An antibody Fv against Deinococcus DNA polymerase III subunit epsilon

The target was this sequence from the epsilon subunit: MIEIPKTFEEQAAQRMTLYADALHTHGVLPGAPLAFVGVLTTGLPGEIIELALITPGAEHVWRAQPLGPIEGGAYRRHGLTALDLASEPPFTQVYPQVLEALQSAGPVTLIAWAGRFITAAVAASLPLGTPPLTPLDLQAIVDEQDRTLNPYARYLPSLPGMGYTVKTPQIDPASALSHARALQAVTAALLERRPTRTVPPRW

The starting antibody was: VH: QVQLQQWGAGLLKPSETLSLTCAVYGVSINPLFLYWIRQPPGKGLEWIGEITRFRSTNYNPSLKSRVTISVDTSKNQFSLKLSSVTAADTAVYYCARADLYLTFGKEELSIIWGQGTMVTVSS VL: DIQMTQSPSSLSASVGDRVTITCRASQSVNDELNWYQQKPGKAPKLLIYAASSLASGVPSRFSGSGSGTDFTLTISSLQPEDFATYYCQQYDSLPLTFGQGTKLEIK

Folding the sequences together gives this model.
């Protein structure tokens, strides 16, 4: 189980098995009904200004007018200003539609890349006591496998994360839907146990 | 490969309007930011302003009342207008485009500059 | 406006030398800082973004460090083609601002 692979391809295959098995442990199986969420925010996390949800039958995108300012760093990542969002509804009006879209999709497992970040951004955008959004955090699952099943991962720089095994799609930083679509593609690759890198990344 | 090529009148009289155009060539994702920057002869760089893919603009406060940046998406071009020029506006003017290539686990910023246009405002 | 102050304003060094250029911001810019190289008669070229990330196609002898207000560009082994003027630039806050530049001359 813990033999060190000799080639990059063998290492990629071993890591794909680790990630796929971890997804299976969380109830994410091939053919499972899945949903994917991506967001743009005013900060780290700040408030949600765009949310995309991909369900088995539909893709949804909502924009929201934030209550607070958009931080300079967030602006540099997505290019949206308060003026761009001035005619959009507040997130308090958007969030019930997000929940309705999830409910209408039936029993799905909601996946996010940084699920804790999204949970925090939703909480920051809403009054206290509003039901939270708690997606499965794929980044945390991947990071845990890198540390848990390979005790050298913490002390050896030669075993990088998912980027060494899967060529992740390019994401449009100004599109929450692009984030969600990239997440859907990576999740599909992990569930199919198909490494998409055959050589180490060069950048 | 993305390339920027810029043009416009290089010699102006005081009080005229500087007008420069920058064309974007190559296959690319919509740019996050389009910039104009200038450099007086023998001096440092000054940011003039920016326009986003969403048509939002920000201008250097020192120039704000005189600056207009606009985009013609049908021609894949953007432009600078600077009104009421003086000798202090003599500089090389650059257009630039900033793209953020994002993947899970990596960000890469790319900034591509035009070749520059020398603009001289006569006395 | 955030003032960016570079030091030194000029320096001379020999091929193979380790060269260090500093940039100080008048207030925190977090890690939102670029380094550019500009050769005479040419447009600037991005070297470093996010204080320490190497831009595509830039030789590994270039590196950046720092956060907040104090930043450093290092050239680990100076090459003849590194003769140029170097600028830092913050992108944390509007207006975007550049340092005054550092002219690097090869002995």
């Amino acid at each position: 189980m813990i033999e060190i692979p000799k080639t990059f391809e063998e290492q990629a295959a071993q890591r794909m098995t680790l990630y796929a098995d971890a997804l299976h442990t969380h109830g994410v199986l091939p053919g499972a009904p899945l949903a994917f969420v991506g967001v743009l925010t005013t900060g780290l996390p700040g408030e949600i200004i765009e949310l995309a949800l991909i369900t088995p039958g539909a893709e949804h995108v909502w924009r929201a007018q934030p209550l607070g300012p958009i931080e300079g760093g967030a602006y540099r990542r997505h290019g949206l200003t308060a003026l761009d969002l001035a005619s959009e509804p507040p997130f308090t009006q958007v969030y019930p539609q997000v929940l309705e879209a999830l409910q209408s999709a039936g029993p799905v497992t909601l996946i996010a890349w940084a699920g804790r970040f999204i949970t925090a951004a939703v909480a920051a955008s809403l009054p206290l006591g509003t039901p939270p959004l708690t997606p499965l955090d794929l980044q945390a699952i991947v990071d845990e496998q890198d540390r848990t099943l390979n005790p050298y991962a913490r002390y050896l720089p030669s075993l990088p994360g998912m980027g060494y095994t899967v060529k992740t799609p390019q994401i449009d930083p100004a599109s929450a839907l692009s984030h969600a679509r990239a997440l859907q593609a990576v999740t599909a690759a992990l569930l199919e146990r198909r490494p998409t890198r055959t050589v180490p990344p060069r950048w | 490969q993305v390339q920027l090529q810029q043009w416009g009148a290089g010699l102006l009289k005081p009080s005229e309007t500087l007008s420069l155009t920058c064309a974007v060539y190559g296959v690319s994702i919509n740019p996050l930011f389009l910039y104009w920057i200038r450099q007086p002869p023998g001096k440092g760089l000054e940011w003039i302003g920016e326009i986003t893919r969403f048509r939002s603009t920000n201008y250097n406060p020192s120039l704000k009342s005189r600056v207009t940046i606009s985009v013609d998406t049908s021609k894949n071009q953007f432009s600078l207008k600077l009104s009421s020029v003086t000798a202090a506006d003599t500089a090389v003017y650059y257009c630039a485009r900033a793209d953020l290539y994002l993947t899970f686990g990596k960000e890469e910023l790319s900034i591509i500059w035009g070749q520059g246009t020398m603009v001289t405002v006569s006395s | 406006d955030i003032q960016m102050t570079q030091s030194p304003s000029s320096l001379s060094a020999s091929v193979g030398d380790r060269v260090t250029i500093t940039c100080r911001a008048s207030q925190s810019v977090n890690d939102e800082l670029n380094w550019y190289q500009q050769k005479p008669g040419k447009a600037p070229k991005l070297l470093i973004y996010a204080a320490s990330s190497l831009a595509s196609g830039v030789p590994s002898r270039f590196s950046g460090s720092g956060s907040g207000t104090d930043f450093t560009l290092t050239i680990s082994s100076l090459q003849p083609e590194d003769f140029a003027t170097y600028y830092c630039q913050q992108y944390d806050s509007l207006p975007l601002t550049f340092g005054q530049g550092t002219k690097l001359e090869i002995k």

Binder residues carry a VH or VL label, and all others belong to the target. Numbering runs sequentially along each chain. Every structure and binding outcome here is a prediction, with no experimental measurement behind it.

The site had two main parts. A helix carrying Tyr75, Arg76 and Arg77 met several antibody loops, while CDR-H3 lay along the loop from Thr168 to Ala174 and reached a hydrophobic patch around Trp113 and Leu183. Each design added one mutation to the parent sequence, meaning the best one so far.

The VH Thr52 to Phe variant was predicted to be a much weaker binder than the parent sequence. This CDR-H2 threonine had rested against Tyr75, and with phenylalanine the complex could not be modelled reliably. The ring was probably too large for the space.

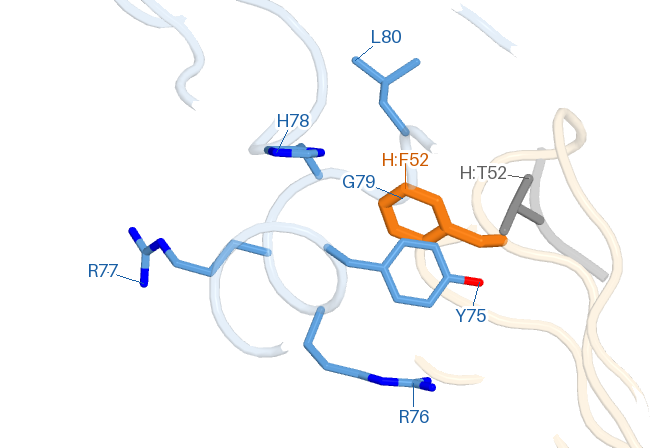
VH Thr52 to Phe, overlaid on the parent pose near Tyr75 and Gly79, with the old side chain gray, the new one orange and target residues blue. Throughout, dashed lines are the polar contacts of just the one model drawn; only those that persist from model to model count as bonds in the text.

In the VH Tyr35 to Leu variant, the predicted interaction was strengthened. The CDR-H1 tyrosine had hydrogen bonded to Arg76, which leucine only grazed. That bond was evidently dispensable, and a smaller side chain may have left the arginine more room. This became the parent sequence.

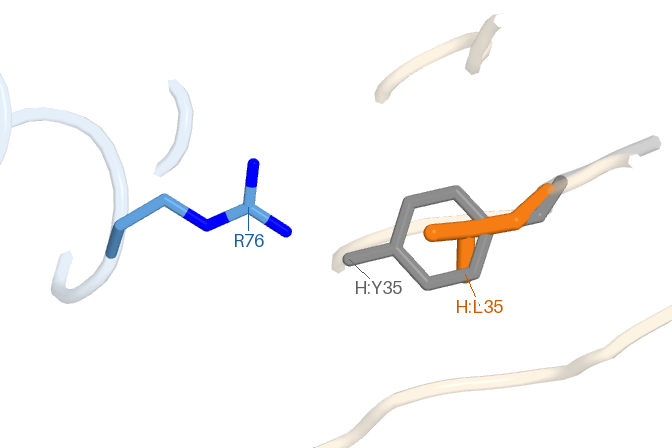
VH Tyr35 to Leu, beside Arg76.

Following VH Glu50 to Tyr, the antibody was expected to bind far less tightly. The CDR-H2 glutamate had made a hydrogen bond to Tyr75 and a salt bridge with Arg76. Tyrosine gave no dependable binding arrangement, plausibly because it removed the arginine's countercharge while adding bulk.

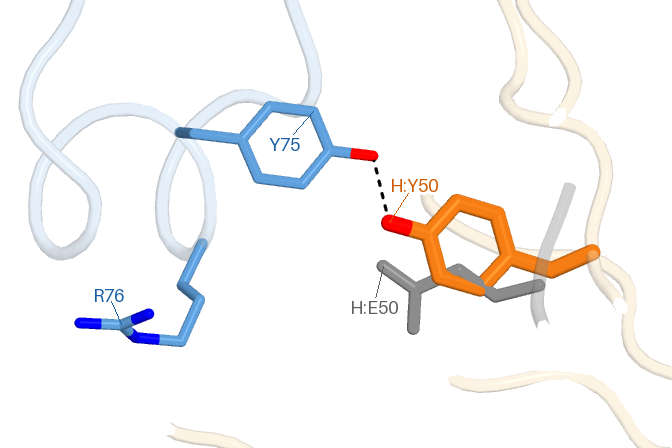
VH Glu50 to Tyr, with Tyr75 and Arg76.

The VH Thr103 to Asn design, in CDR-H3, was a much weaker binder by prediction. In the parent, threonine only skimmed the stretch from Thr168 to Ile171. Asparagine settled against Gln170, but neighbouring VH Phe104 lost Trp113, Ile171 and Ala182, and VH Leu102 picked up Pro160. The threonine may have mattered mainly for the shape of the loop.

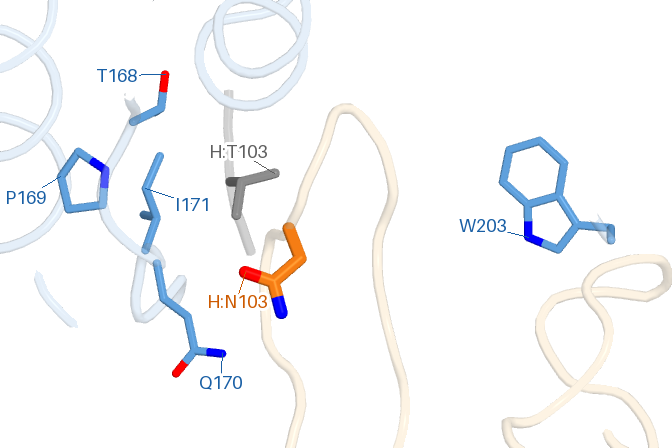
VH Thr103 to Asn, along Thr168, Pro169, Gln170 and Ile171.

With VL Tyr91 to Thr, the modelled interaction grew stronger. Both side chains lay against Arg76 from CDR-L3, so the visible gain was elsewhere: VL Glu32 now touched Gly73 and formed a salt bridge with Arg77. Removing the ring perhaps let the light chain sit closer to the helix. The mutation was carried forward alongside VH Leu35.

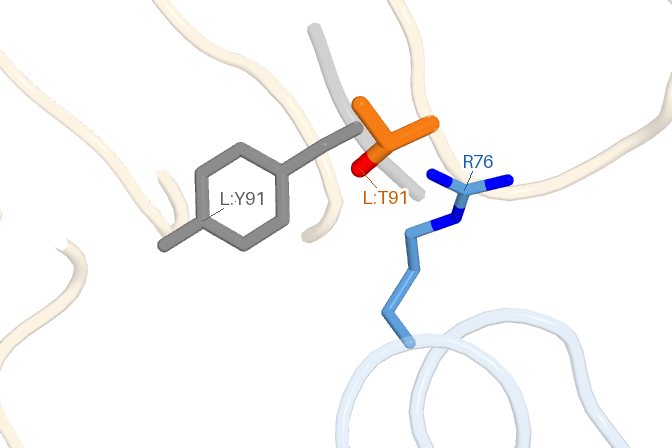
VL Tyr91 to Thr, next to Arg76.

After VH Glu107 to Gln, predicted binding was far weaker. The CDR-H3 glutamate had lain against Arg77 and formed a salt bridge with it, whereas glutamine hardly reached it. The loop found new backbone hydrogen bonds to Pro160 and Tyr164, but VH Phe104 left Trp113. Since the two side chains are similar in size, the charge was probably the anchor.

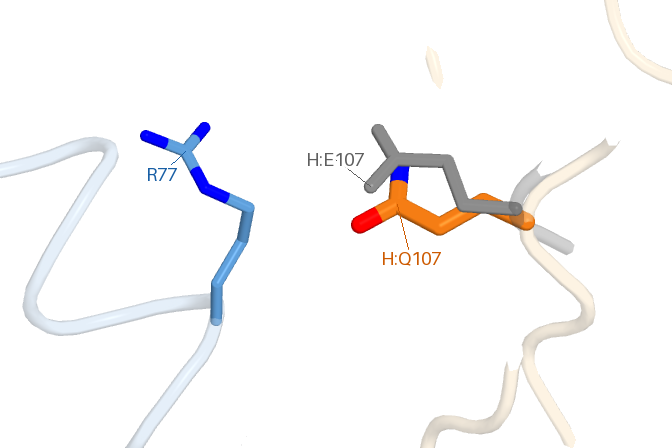
VH Glu107 to Gln, beside Arg77.

The VH Arg53 to Ser variant was computed to be a much poorer binder than its parent. Arginine had reached from CDR-H2 to form a salt bridge with Asp172. Serine is short and neutral, and no convincing complex emerged, suggesting that this charge pair helped position the antibody.

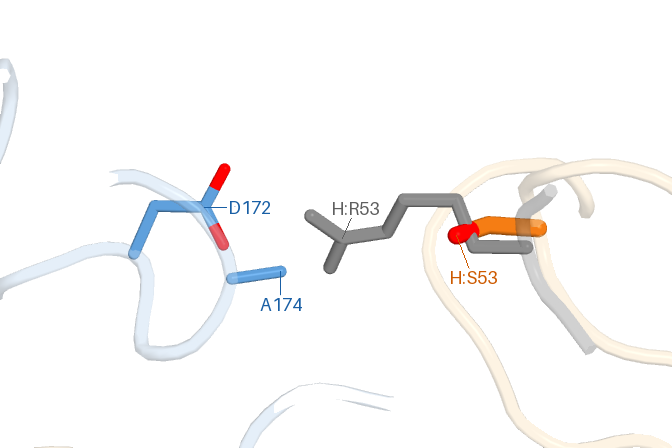
VH Arg53 to Ser, overlaid on the parent pose near Asp172 and Ala174.

In the VH Gly105 to Leu design, the predicted interaction was strengthened. Glycine had scarcely met Trp113, while leucine nestled against Trp113, Met162 and Thr168. A side chain here apparently covered hydrophobic surface that CDR-H3 had left unused. This mutation joined the parent sequence.

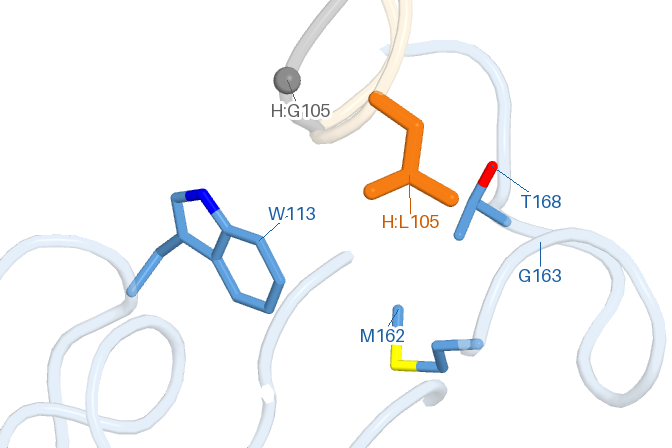
VH Gly105 to Leu, among Trp113, Met162, Gly163 and Thr168.

Following VH Phe33 to Asp, the antibody was expected to bind much less tightly. The CDR-H1 ring had lain across Tyr75, Arg76 and Gly79, and with aspartate the binding mode was uncertain. A negative charge near the arginine apparently could not replace the fit of that ring.

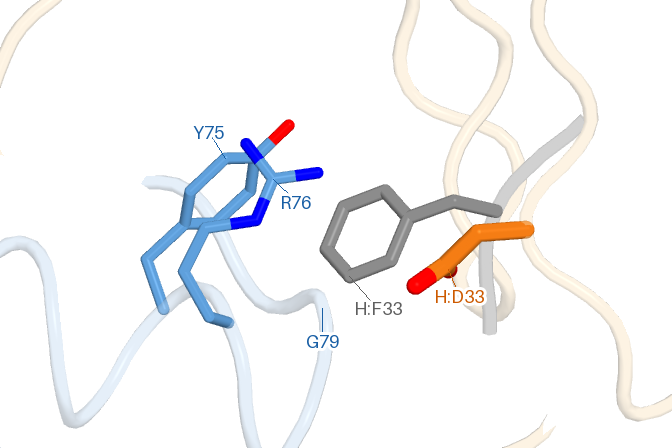
VH Phe33 to Asp, overlaid on the parent pose with Tyr75, Arg76 and Gly79.

The VH Thr103 to Ile variant was a far weaker predicted binder. Isoleucine traded threonine's light contacts along the target loop for a glancing one with Pro160. VH Phe104 gained a backbone hydrogen bond to Gly161 but again left Trp113, and VH Tyr101 lost Gln170. With polar and hydrophobic replacements both disturbing CDR-H3, threonine's small size and hydroxyl together seemed to suit this position.

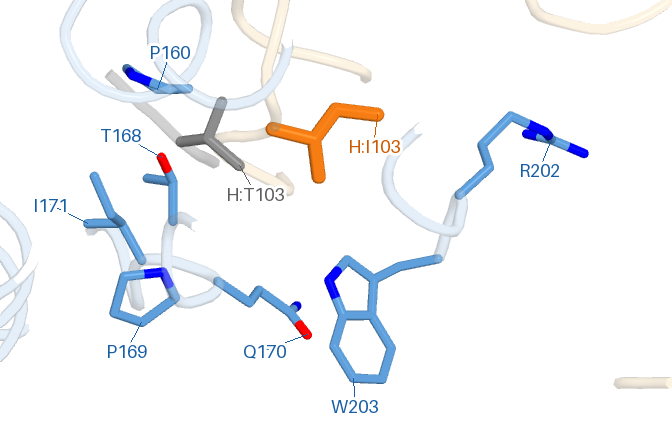
VH Thr103 to Ile, with Pro160 and the stretch from Thr168 to Ile171.

With VH Phe33 to Tyr, the computed interaction was greatly weakened. Only a hydroxyl was added to the ring that met Tyr75, Arg76 and Gly79, yet the antibody could no longer be placed with confidence. There may have been neither room nor a partner for that polar group.

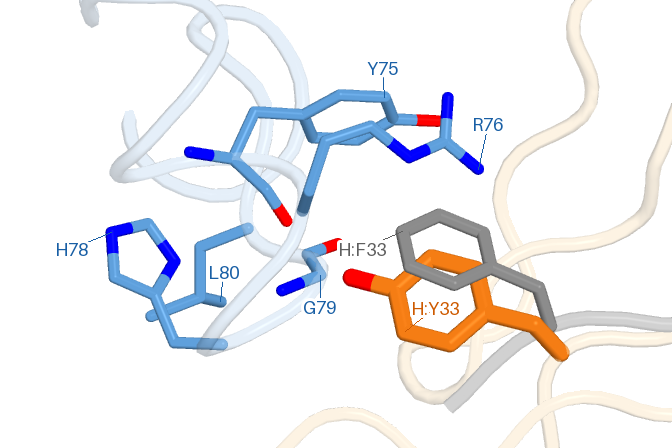
VH Phe33 to Tyr, overlaid on the parent pose near Tyr75, Arg76, His78 and Gly79.

After VH Leu102 to Pro, the design was predicted to bind far less tightly. Leucine had contacted Ile171 and Pro173, and its backbone had hydrogen bonded to that of Ile171. Proline lay against Pro160 and Gln170 instead, and VH Phe104 lost Trp113. Proline lacks an amide hydrogen and restricts the backbone, either of which could have undone the pairing between the loops.

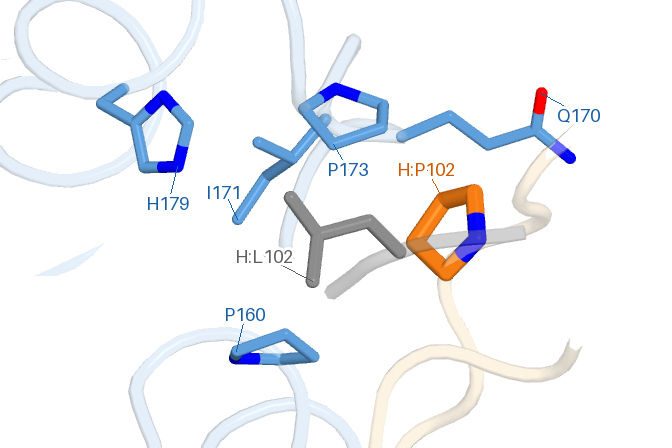
VH Leu102 to Pro, with Pro160, Gln170, Ile171 and Pro173.

The VL Leu94 to Ile variant was about equal to the parent sequence in predicted binding. Both isomers merely brushed Arg76 from CDR-L3, so there was little for the swap to alter. It was not kept.

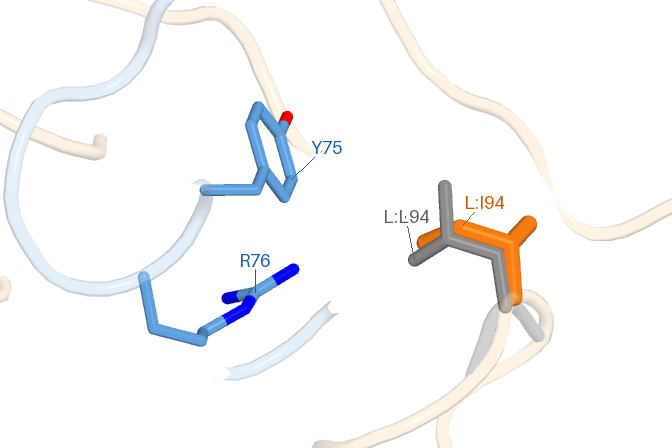
VL Leu94 to Ile, near Tyr75 and Arg76.

In the VH Phe33 to Leu design, the modelled interaction was sharply weakened. No trustworthy arrangement replaced the ring's contacts with Tyr75, Arg76 and Gly79. Taken with aspartate and tyrosine, this suggested that hydrophobicity alone was insufficient and that the site preferred a flat, unsubstituted ring.

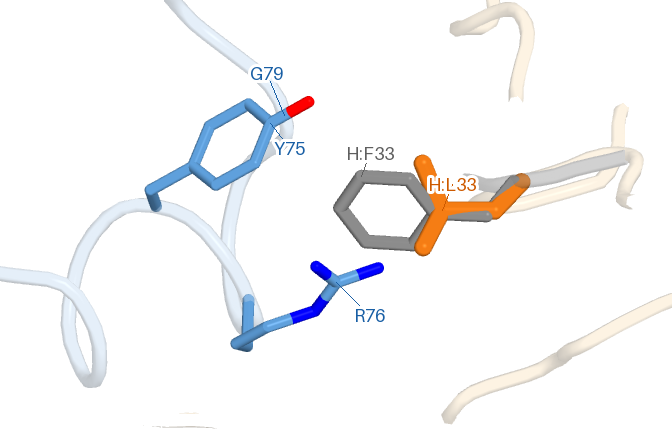
VH Phe33 to Leu, overlaid on the parent pose with Tyr75, Arg76 and Gly79.

Following VL Leu94 to Phe, the antibody was expected to bind about as tightly as before. The ring reached Tyr75, where leucine had only brushed Arg76, and VH Thr103 closed on Thr168. However, VH Asn58 lost its hydrogen bond to Tyr75 and VH Leu32 lost Arg77. Gains and losses may have cancelled, and the parent stayed.

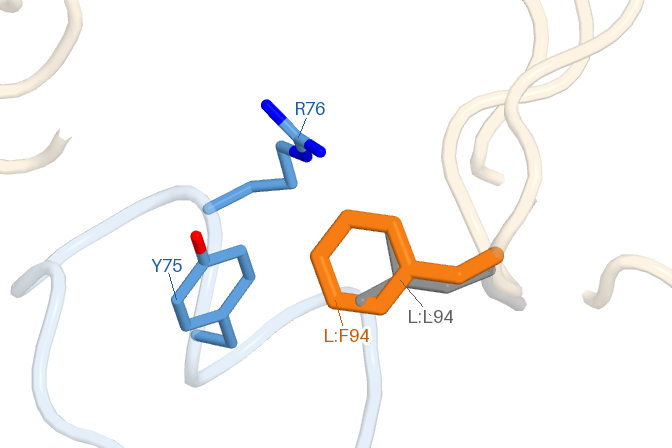
VL Leu94 to Phe, beside Tyr75 and Arg76.

The VH Phe104 to Ile variant showed no real difference in predicted binding. Phenylalanine had touched Trp113, Ile171, Ala182, Leu183 and Val186. Isoleucine kept Trp113 and Leu183, while VH Thr103 drew closer to Thr168 and Pro169. A smaller hydrophobic group was apparently enough, though phenylalanine was retained.

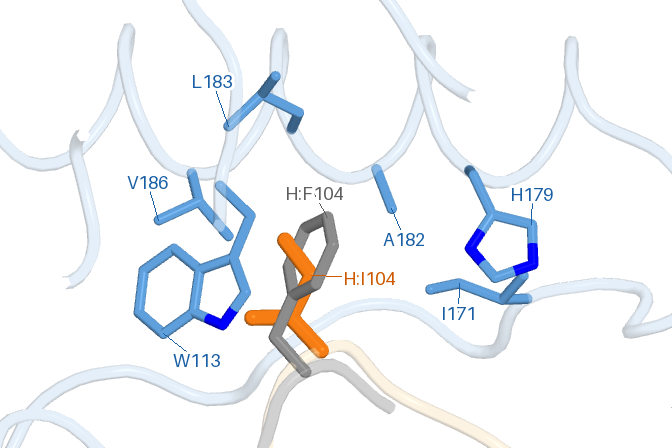
VH Phe104 to Ile, among Trp113, Ile171, Ala182, Leu183 and Val186.

With VH Leu105 to Val, the computed interaction was essentially preserved. Valine kept Thr168 and exchanged Trp113 and Met162 for Pro160 and Gly163. Having a nonpolar side chain here seemed to matter more than its exact partners. Leucine stayed.

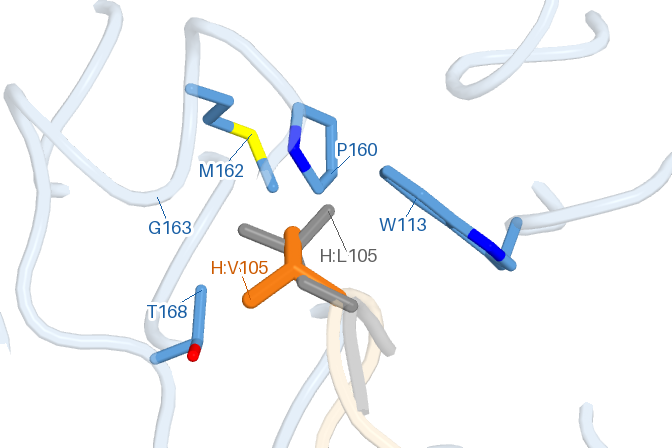
VH Leu105 to Val, with Trp113, Pro160, Met162, Gly163 and Thr168.

The best design overall combined VH Tyr35 to Leu, VL Tyr91 to Thr and VH Gly105 to Leu. It was predicted to bind far better than the starting antibody, with a confidently modelled interface.

Its sequence was: VH: QVQLQQWGAGLLKPSETLSLTCAVYGVSINPLFLLWIRQPPGKGLEWIGEITRFRSTNYNPSLKSRVTISVDTSKNQFSLKLSSVTAADTAVYYCARADLYLTFLKEELSIIWGQGTMVTVSS VL: DIQMTQSPSSLSASVGDRVTITCRASQSVNDELNWYQQKPGKAPKLLIYAASSLASGVPSRFSGSGSGTDFTLTISSLQPEDFATYYCQQTDSLPLTFGQGTKLEIK

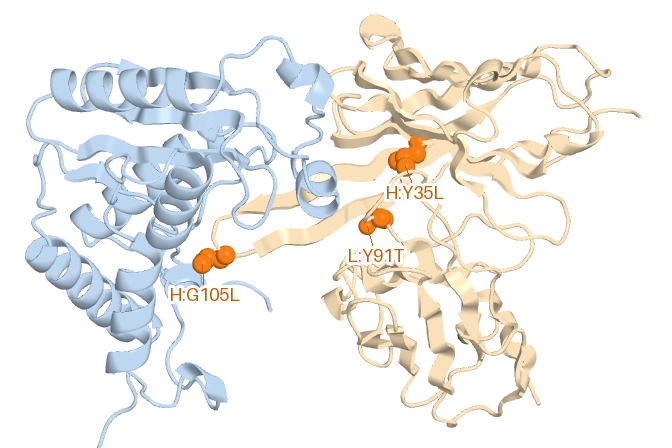
The final complex, with the target pale blue, the binder pale orange and the side chains that differ from the start as orange spheres.

So what did this target want? The predictions favored complementary charges: VH Glu50 facing Arg76, VH Glu107 facing Arg77, and VH Arg53 facing Asp172, with VL Glu32 a possible further partner for Arg77. Against the helix they favored phenylalanine at VH 33, a compact threonine at VH 52, and smaller side chains than tyrosine at VH 35 and VL 91.

In CDR-H3, they favored VH Leu102 with its backbone paired to Ile171, threonine at VH 103, and hydrophobic side chains at VH 104 and VH 105, where some variation in size was tolerated. VL 94 accepted each hydrophobic residue tried. The changes to avoid, by these predictions, were removing the paired charges, adding bulk at VH 52, altering the VH Phe33 ring, and making substitutions that pulled CDR-H3 out of its position along Ile171 and against Trp113.